# Substitutions in a minibinder for a Slackia kinase-domain protein

The target was a protein kinase domain-containing protein from Slackia, possibly a single domain of it.

Target sequence: MFSDDSSDSAPCALKVFSMREDSYTEWDMLVAHEDDLTVPSPYAVGLVEHGGVQRWAMLMEFVEGTSLSELMEDVRRRTGHGMFLEDALLIMAPIVRFAANCCHSRRVDVHRNIKPSNIVIDVNRATRLLDFGIASNARGGCC

Starting binder sequence: SSGTYAVTRAEARAMIARALRPQRDPDDTEPSAPAEAYDEDRGRWVPARVSYETGRVLDEDGRELPLKYRRQQ

Predicted structure:
Amino acid sequence: MFSDDSSDSAPCALKVFSMREDSYTEWDMLVAHEDDLTVPSPYAVGLVEHGGVQRWAMLMEFVEGTSLSELMEDVRRRTGHGMFLEDALLIMAPIVRFAANCCHSRRVDVHRNIKPSNIVIDVNRATRLLDFGIASNARGGCC
Amino acid sequence: SSGTYAVTRAEARAMIARALRPQRDPDDTEPSAPAEAYDEDRGRWVPARVSYETGRVLDEDGRELPLKYRRQQ
């Protein structure tokens, strides 16, 4: 939603791609799941000028929060052990649900990018997935 | 390979405008390029245009829409 960030300084996320096909494949997936809060809201896809060259790119919601990688390190540092299984299952449940939904579409090989560095616990304590495995000729089975 | 960057909305519009200008047909006198944009009030994609000068997204009545658009093919 743009209503509270009408200021020109409010951030967006810009993801750049090597190939047009990859940018539109990820765009189509985000649009297909735009009611799912697990993934960033899609804003725009196309060419932009970045670093003095034209790049295929996608603009999307900027997600603020702590990565799962950072959270896991913080837990280990503070307690001397890893995250409890119950907490990990709660964090991962939306990710698993989203991956299952993508399997029905067969558009993106999501499971290759489910890793702690791609998962963020946002400021509202929701689990978000920020990156996907994009391959125009992926050969994975059902998710 | 790909990367993800934080940009402001103003930066995004400027990036879009700079990318659009070289693609402009020299015979095209319109100040904007055709697109589709998401109209939140209507809950759907509508015909729109993107300003070559500013990268702002306009509906067919000239009202500015949020930065949620895709290029027309």

All structures and binding outcomes here were computed, and none was measured by experiment.

1. The first design substituted E to P at position 64, in a binder loop that had no lasting contact with the target. The predicted effect was strongly negative, and the starting sequence remained the current lead. The variant could not be placed reliably on the target. Proline restricts the backbone, so it may have distorted the loop leading into the binder's last strand, which did touch the target.

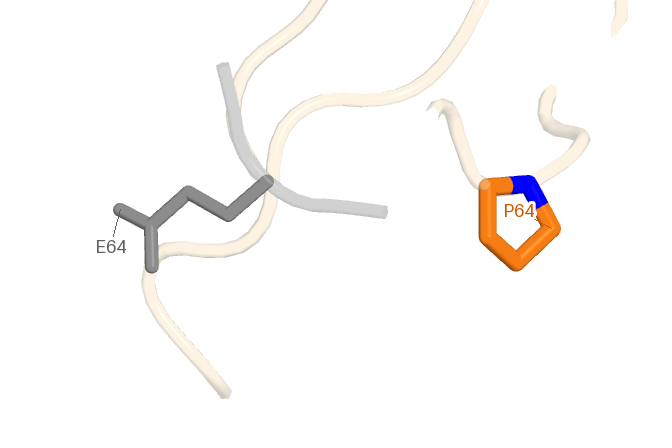
E to P at position 64, overlaid on the earlier pose with no target residue near enough to draw; close-ups show old side chains in gray, new ones in orange and target residues in blue. Dashes in these pictures mark polar contacts in a single prediction; the discussion ignores those that don't recur across predictions.

2. A to G at position 19 removed a methyl group in the binder's first helix that had rested against target L47 and V48. The substitution was predicted to diminish binding and was dropped. G19 held no stable contact, the binder shifted, and its K68 left target Y43. Glycine probably cost both a small hydrophobic contact and some helix stability.

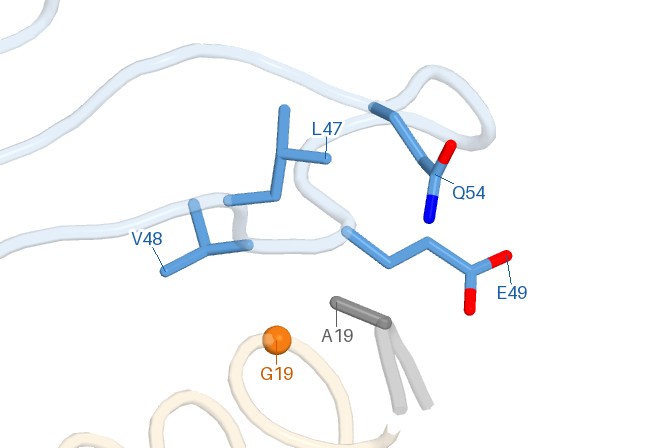
A to G at position 19, with target L47, V48, E49 and Q54.

3. This design combined R to L at position 9 with Y to K at position 69. In the first helix, R9 had formed a salt bridge with target D5 and backbone hydrogen bonds with D8 and A10. In the last strand, Y69 had paired with the backbone of target Y43 and touched A44. The predicted effect was negative, leaving the current lead unchanged. No dependable binding arrangement emerged, and either substitution could have been responsible.

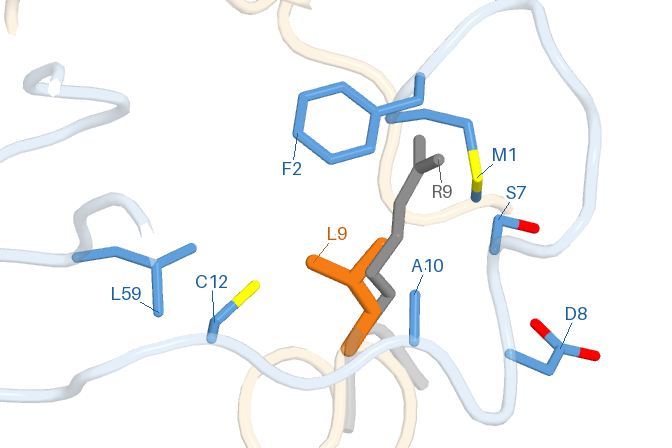
R to L at position 9, with nearby target residues including D8, A10 and C12.

4. M to V at position 15 came with P to W at position 66. The helical M15 had lain against target L14, while the loop residue P66 had no regular partner. The predicted effect was neutral, and neither substitution was kept. V15 met target V48 and W66 reached target S3, so new contacts alone did not guarantee a gain.

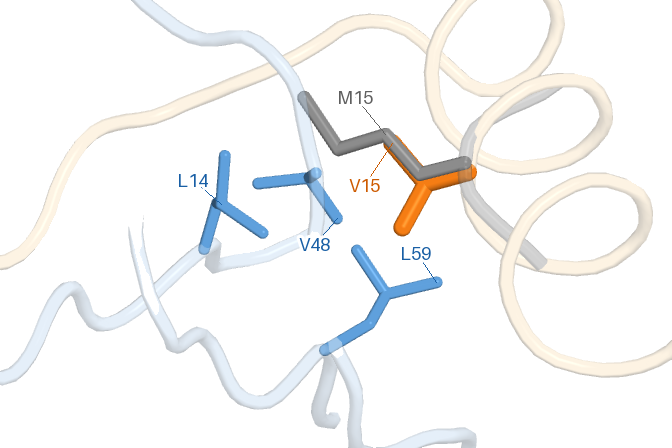
M to V at position 15, with target L14, V48 and L59 and the old binder overlaid on the new pose.

5. M to A at position 15 shortened the same methionine, the neighbor of target L14, to a methyl group. Predicted binding was essentially unchanged, and the current lead stood. A15 made a backbone hydrogen bond with target E49, and binder S1 gained one to target R55. The long side chain appeared dispensable in this setting.

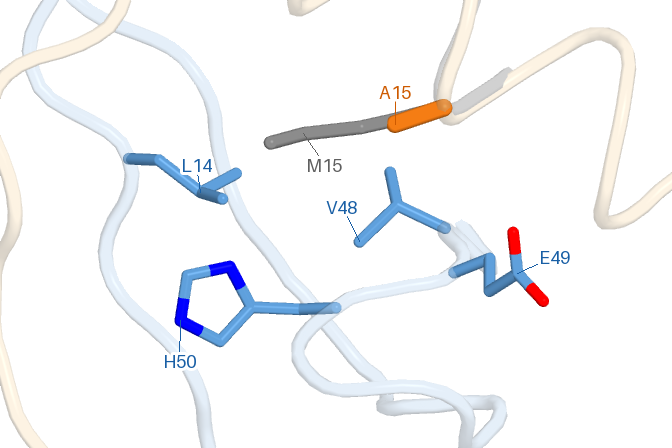
M to A at position 15, with target L14, V48, E49 and H50.

6. L to W at position 67 enlarged a binder loop residue that had only grazed target Y43. This was predicted to diminish binding, so leucine stayed. W67 lay against target Y43 and L59, and these added contacts did not explain the loss. One possibility is that the bulky ring fitted there only with some strain in the loop.

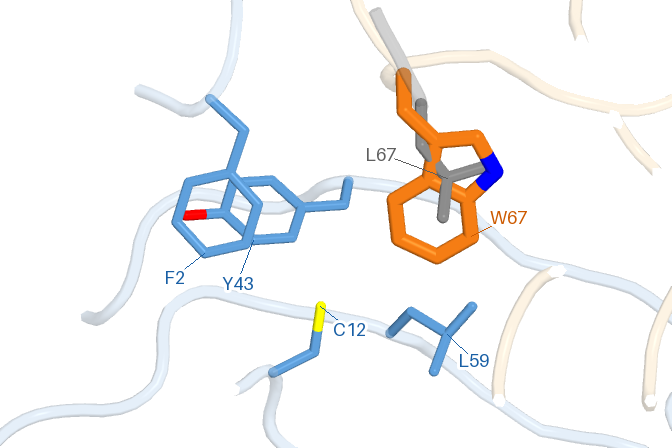
L to W at position 67, with target F2, C12, Y43 and L59.

7. A to I at position 19 was paired with L to E at position 67. The alanine had fitted against target L47 and V48, and the leucine had brushed Y43. The pair had a negative predicted effect and was discarded. The binder's placement became uncertain. A branched isoleucine may have crowded the helix contact, or glutamate may have suited its largely nonpolar surroundings poorly.

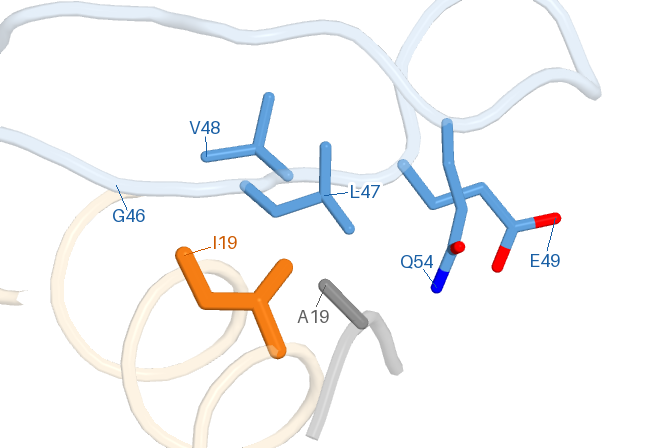
A to I at position 19, with target G46, L47, V48, E49 and Q54.

8. Two arginines entered together, through A to R at position 6 and P to R at position 22. A6, in the binder's first strand, had touched target F62, and P22, in the first helix, had just reached target Q54. The design was predicted to boost binding and became the current lead. R6 lay against target P11 and F62, while R22 formed a salt bridge with target E49 and rested on Q54. Binder M15 and Q23 also gained contacts with target H50 and L47, respectively. Broader packing, charge pairing and removal of a helical proline were all plausible contributors, but neither substitution was tested alone.

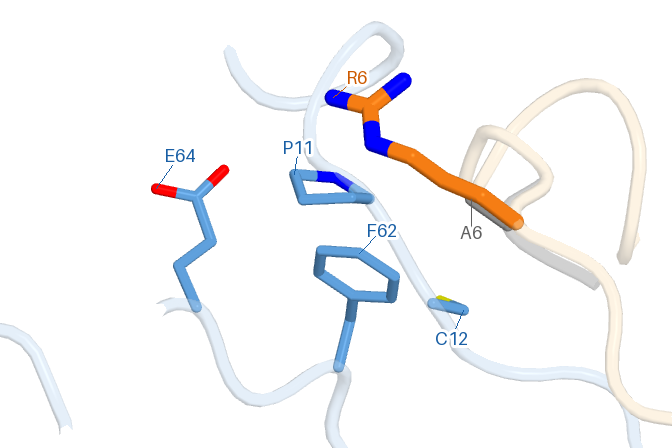
A to R at position 6, with target P11, C12, F62 and E64.

9. R to F at position 18 accompanied L to H at position 67. The helical R18 had made a salt bridge with target E49, and L67 in the current lead touched target L59. The predicted effect was negative, and both were set aside. F18 still touched E49 but could not pair with its charge, and H67 met target Y43. Binder R22 also lost its bridge to E49, so poorer charge pairing may have contributed.

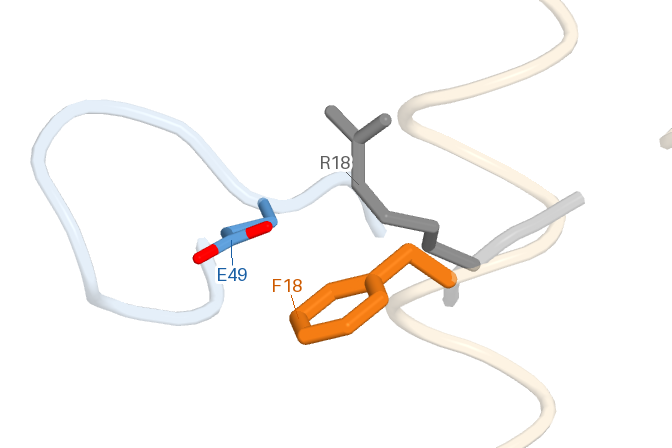
R to F at position 18, with target E49.

10. R to Y at position 56 replaced a residue in the binder's fourth strand that had formed salt bridges with target D5 and D8. The predicted effect was positive, making this design the current lead. Y56 only skimmed D8, so the contacts did not account for the gain. Exposed salt bridges often contribute little because water competes for the charges, and tyrosine may have suited the strand better.

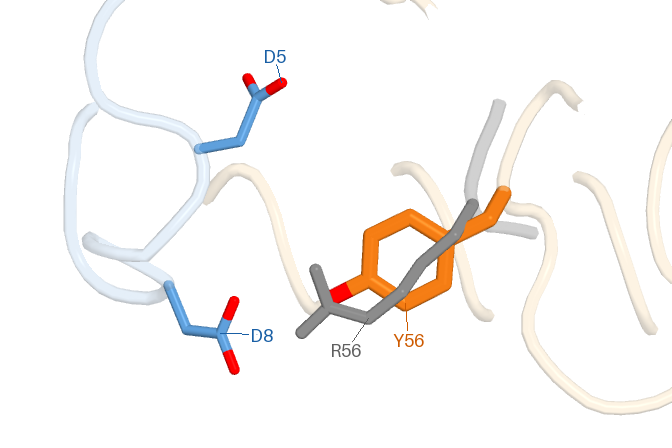
R to Y at position 56, with target D5 and D8.

11. A to P at position 19 was combined with K to R at position 68. A19 had sat against target L47 and V48, while K68, in the last strand, had bridged to target E34 and touched Y43. The design was predicted to diminish binding greatly and was not kept. The binder shifted, P19 had no stable partner, and R68 moved to target Y24 and D28. Binder R18 also lost its hold on target E49. Proline may have disrupted the helix, although the arginine's share could not be separated.

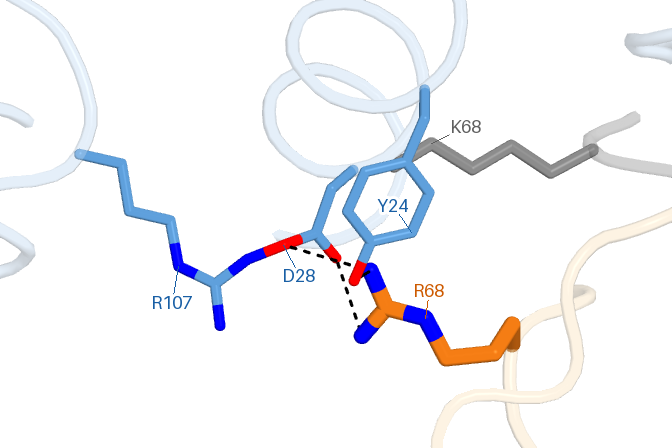
K to R at position 68, with target Y24, D28 and R107 and the old binder overlaid on the new pose.

12. This design joined A to V at position 35 with R to Q at position 70. A35, in the second strand, had no sustained target contact. R70, in the last strand, had touched target Y24 and V45 and bridged to D28. The predicted effect was positive, and both substitutions passed into the current lead. V35 remained off the interface, whereas Q70 formed backbone hydrogen bonds with target Y43 and V45 and lay against A44. Binder Y69 gained a hydrogen bond to target E34, and binder I16 met target L59. Glutamine probably let the strand settle along the target's backbone.

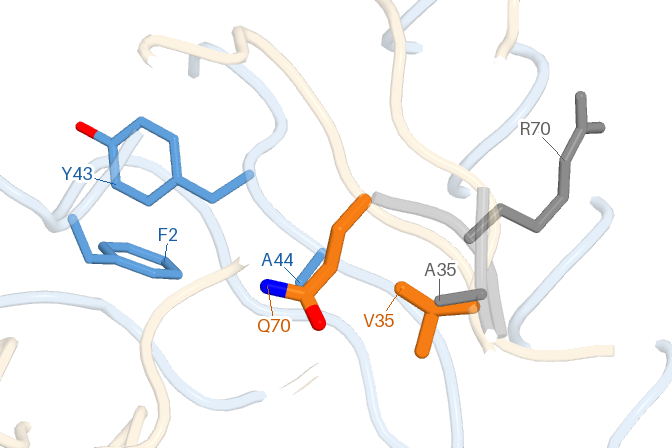
R to Q at position 70 and A to V at position 35, with target F2, Y43 and A44 and the old binder overlaid on the new pose.

13. Q to R at position 70 restored arginine at the site paired with target Y43 and V45, while retaining binder V35. The reversal was predicted to diminish binding sharply, so glutamine stayed. R70 leaned on target W27, its backbone hydrogen bonds disappeared, and binder Y69 lost target E34. Because only one residue changed, this comparison isolated the importance of Q70. Arginine has the same backbone groups, so its side chain presumably drew them out of alignment.

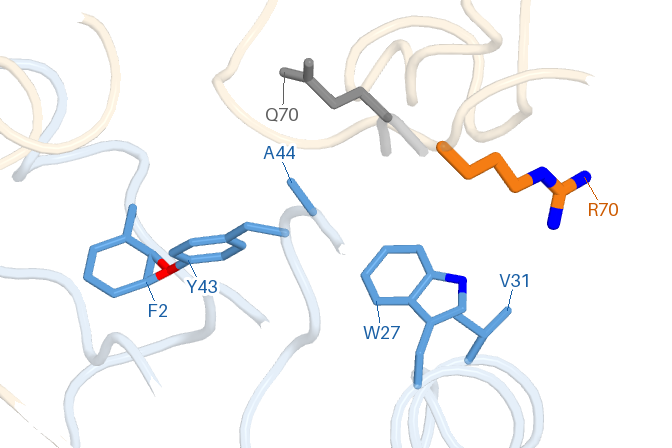
Q to R at position 70, with target F2, W27, V31, Y43 and A44.

14. Y to R at position 56 came with Q to L at position 72. Y56 had made only glancing contact with target S3, D5 and D8. Q72, in the last strand, had hydrogen-bonded to target Y24, V45 and L47 and rested against G46. The predicted effect was negative, and the current lead was retained. R56 recovered a salt bridge with D8, but L72 held no lasting contact. The strand's end probably loosened, though the reversal at position 56 also undid an earlier gain.

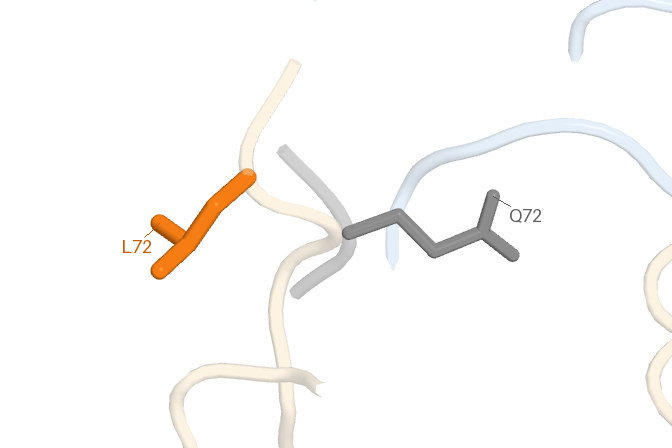
Q to L at position 72, with the old binder overlaid on the new pose and no target residue near enough to draw.

15. Q to E at position 70 introduced a charge, with little change in shape, at the residue bonded to target Y43 and V45. It was predicted to diminish binding and was not carried forward. E70 kept those backbone bonds and the contact with target A44, while binder R22 lost a hydrogen bond to target G52. The local contacts offered no explanation, but a charged group may have been more costly to withdraw from water than a neutral amide.

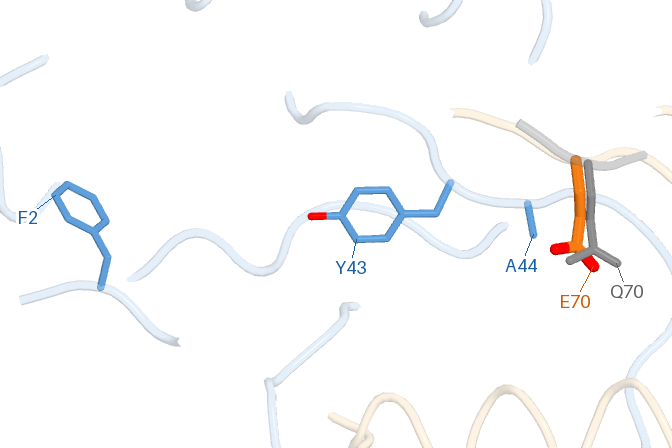
Q to E at position 70, with target F2, Y43 and A44.

16. L to Y at position 67 changed a loop residue that now only grazed target M1. The substitution was predicted to boost binding and joined the current lead. Y67 lay against target F2, suggesting a useful contact between aromatic residues. Tryptophan and histidine had instead met target Y43 in earlier designs, so the benefit probably depended on where the ring sat, and perhaps on the repositioned strand next to it.

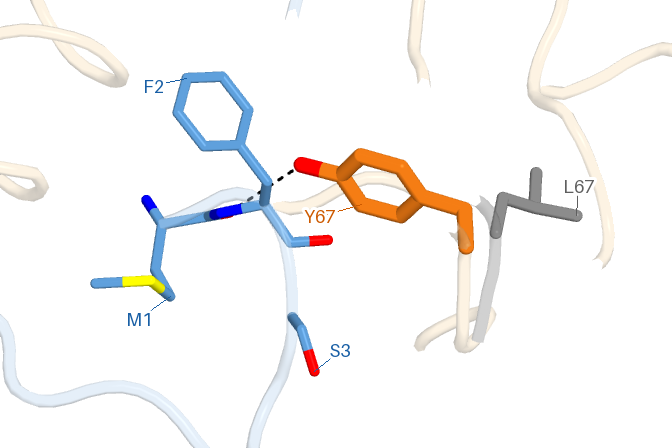
L to Y at position 67, with target M1, F2 and S3.

17. R to S at position 18 was paired with Q to D at position 73. R18 had bridged to target E49, and the backbone of the terminal Q73 had hydrogen-bonded to target R20. The predicted effect was strongly negative, and neither was adopted. S18 made a hydrogen bond to E49 in place of the salt bridge, and D73 scarcely reached target R20 and Y24. Binder I16 lost target L59, and binder Y69 lost target W27 and V31. Both the helix and the last strand seemed to loosen, with neither substitution identifiable as the cause.

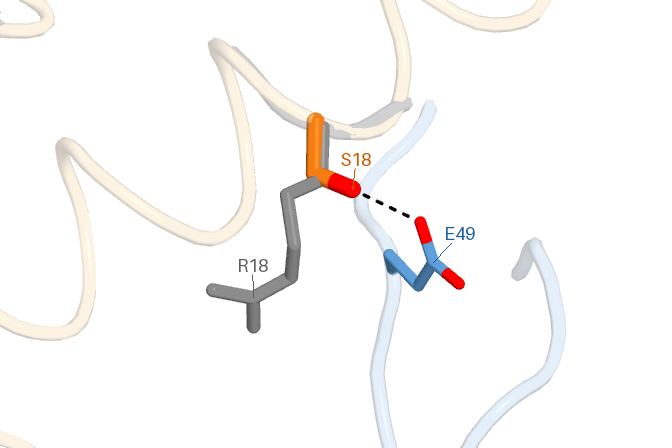
R to S at position 18, with target E49.

18. R to F at position 6 accompanied A to D at position 12. R6 had lain against target P11 and F62, and the helical A12 against target L59. Together they were predicted to diminish binding greatly, and the current lead stood. No reliable placement was found for the binder. Pressing a charged aspartate against leucine was a plausible cause, although phenylalanine may also have contributed.

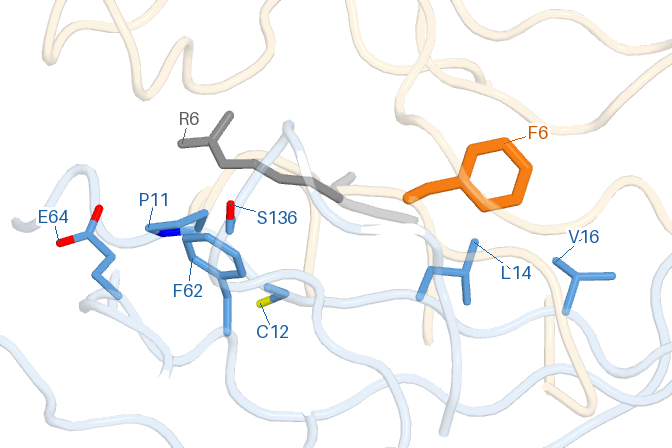
R to F at position 6, with nearby target residues including P11, F62 and E64.

The best design overall was design 16, which had a confidently modelled interface and was predicted to bind far better than the starting binder. It carried A to R at position 6, P to R at position 22, A to V at position 35, R to Y at position 56, L to Y at position 67 and R to Q at position 70.

Final binder sequence: SSGTYRVTRAEARAMIARALRRQRDPDDTEPSAPVEAYDEDRGRWVPARVSYETGYVLDEDGRELPYKYQRQQ

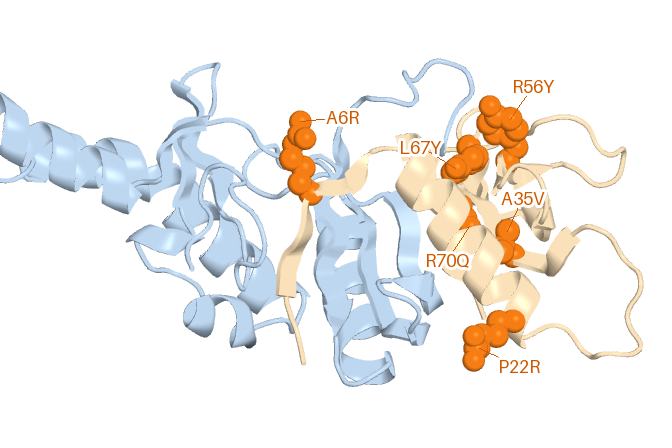
The final complex, with the target in pale blue, the binder in pale orange and side chains that differ from the start as orange spheres.

For this target, the predictions favored a binder that paired with the backbone along two stretches. Binder G3, Y5 and V7 bonded to target V16, L14 and C12, while binder Q70 and Q72 followed target Y43 through L47. Neutral glutamine at position 70 was preferred to both arginine and glutamate. Nearby, the favored binder placed Y67 against target F2 and Y69 against target W27, V31 and E34.

Along the binder's helix, the predictions favored keeping small, nonpolar alanines at positions 12 and 19, facing target L59 and the L47 and V48 pair, respectively. The best design also had arginines at positions 9 and 13 near target D8, at 18 and 22 beside target E49, and at 6 against target P11 and F62. Binder position 15 tolerated smaller side chains, and position 56 fared better with tyrosine than arginine.

The predictions disfavored glycine at binder position 19, proline at 64 and, in the starting binder, tryptophan at 67. Paired substitutions argued less directly against aspartate at 12, isoleucine or proline at 19, and replacing binder R9, R18, Y69 or Q72.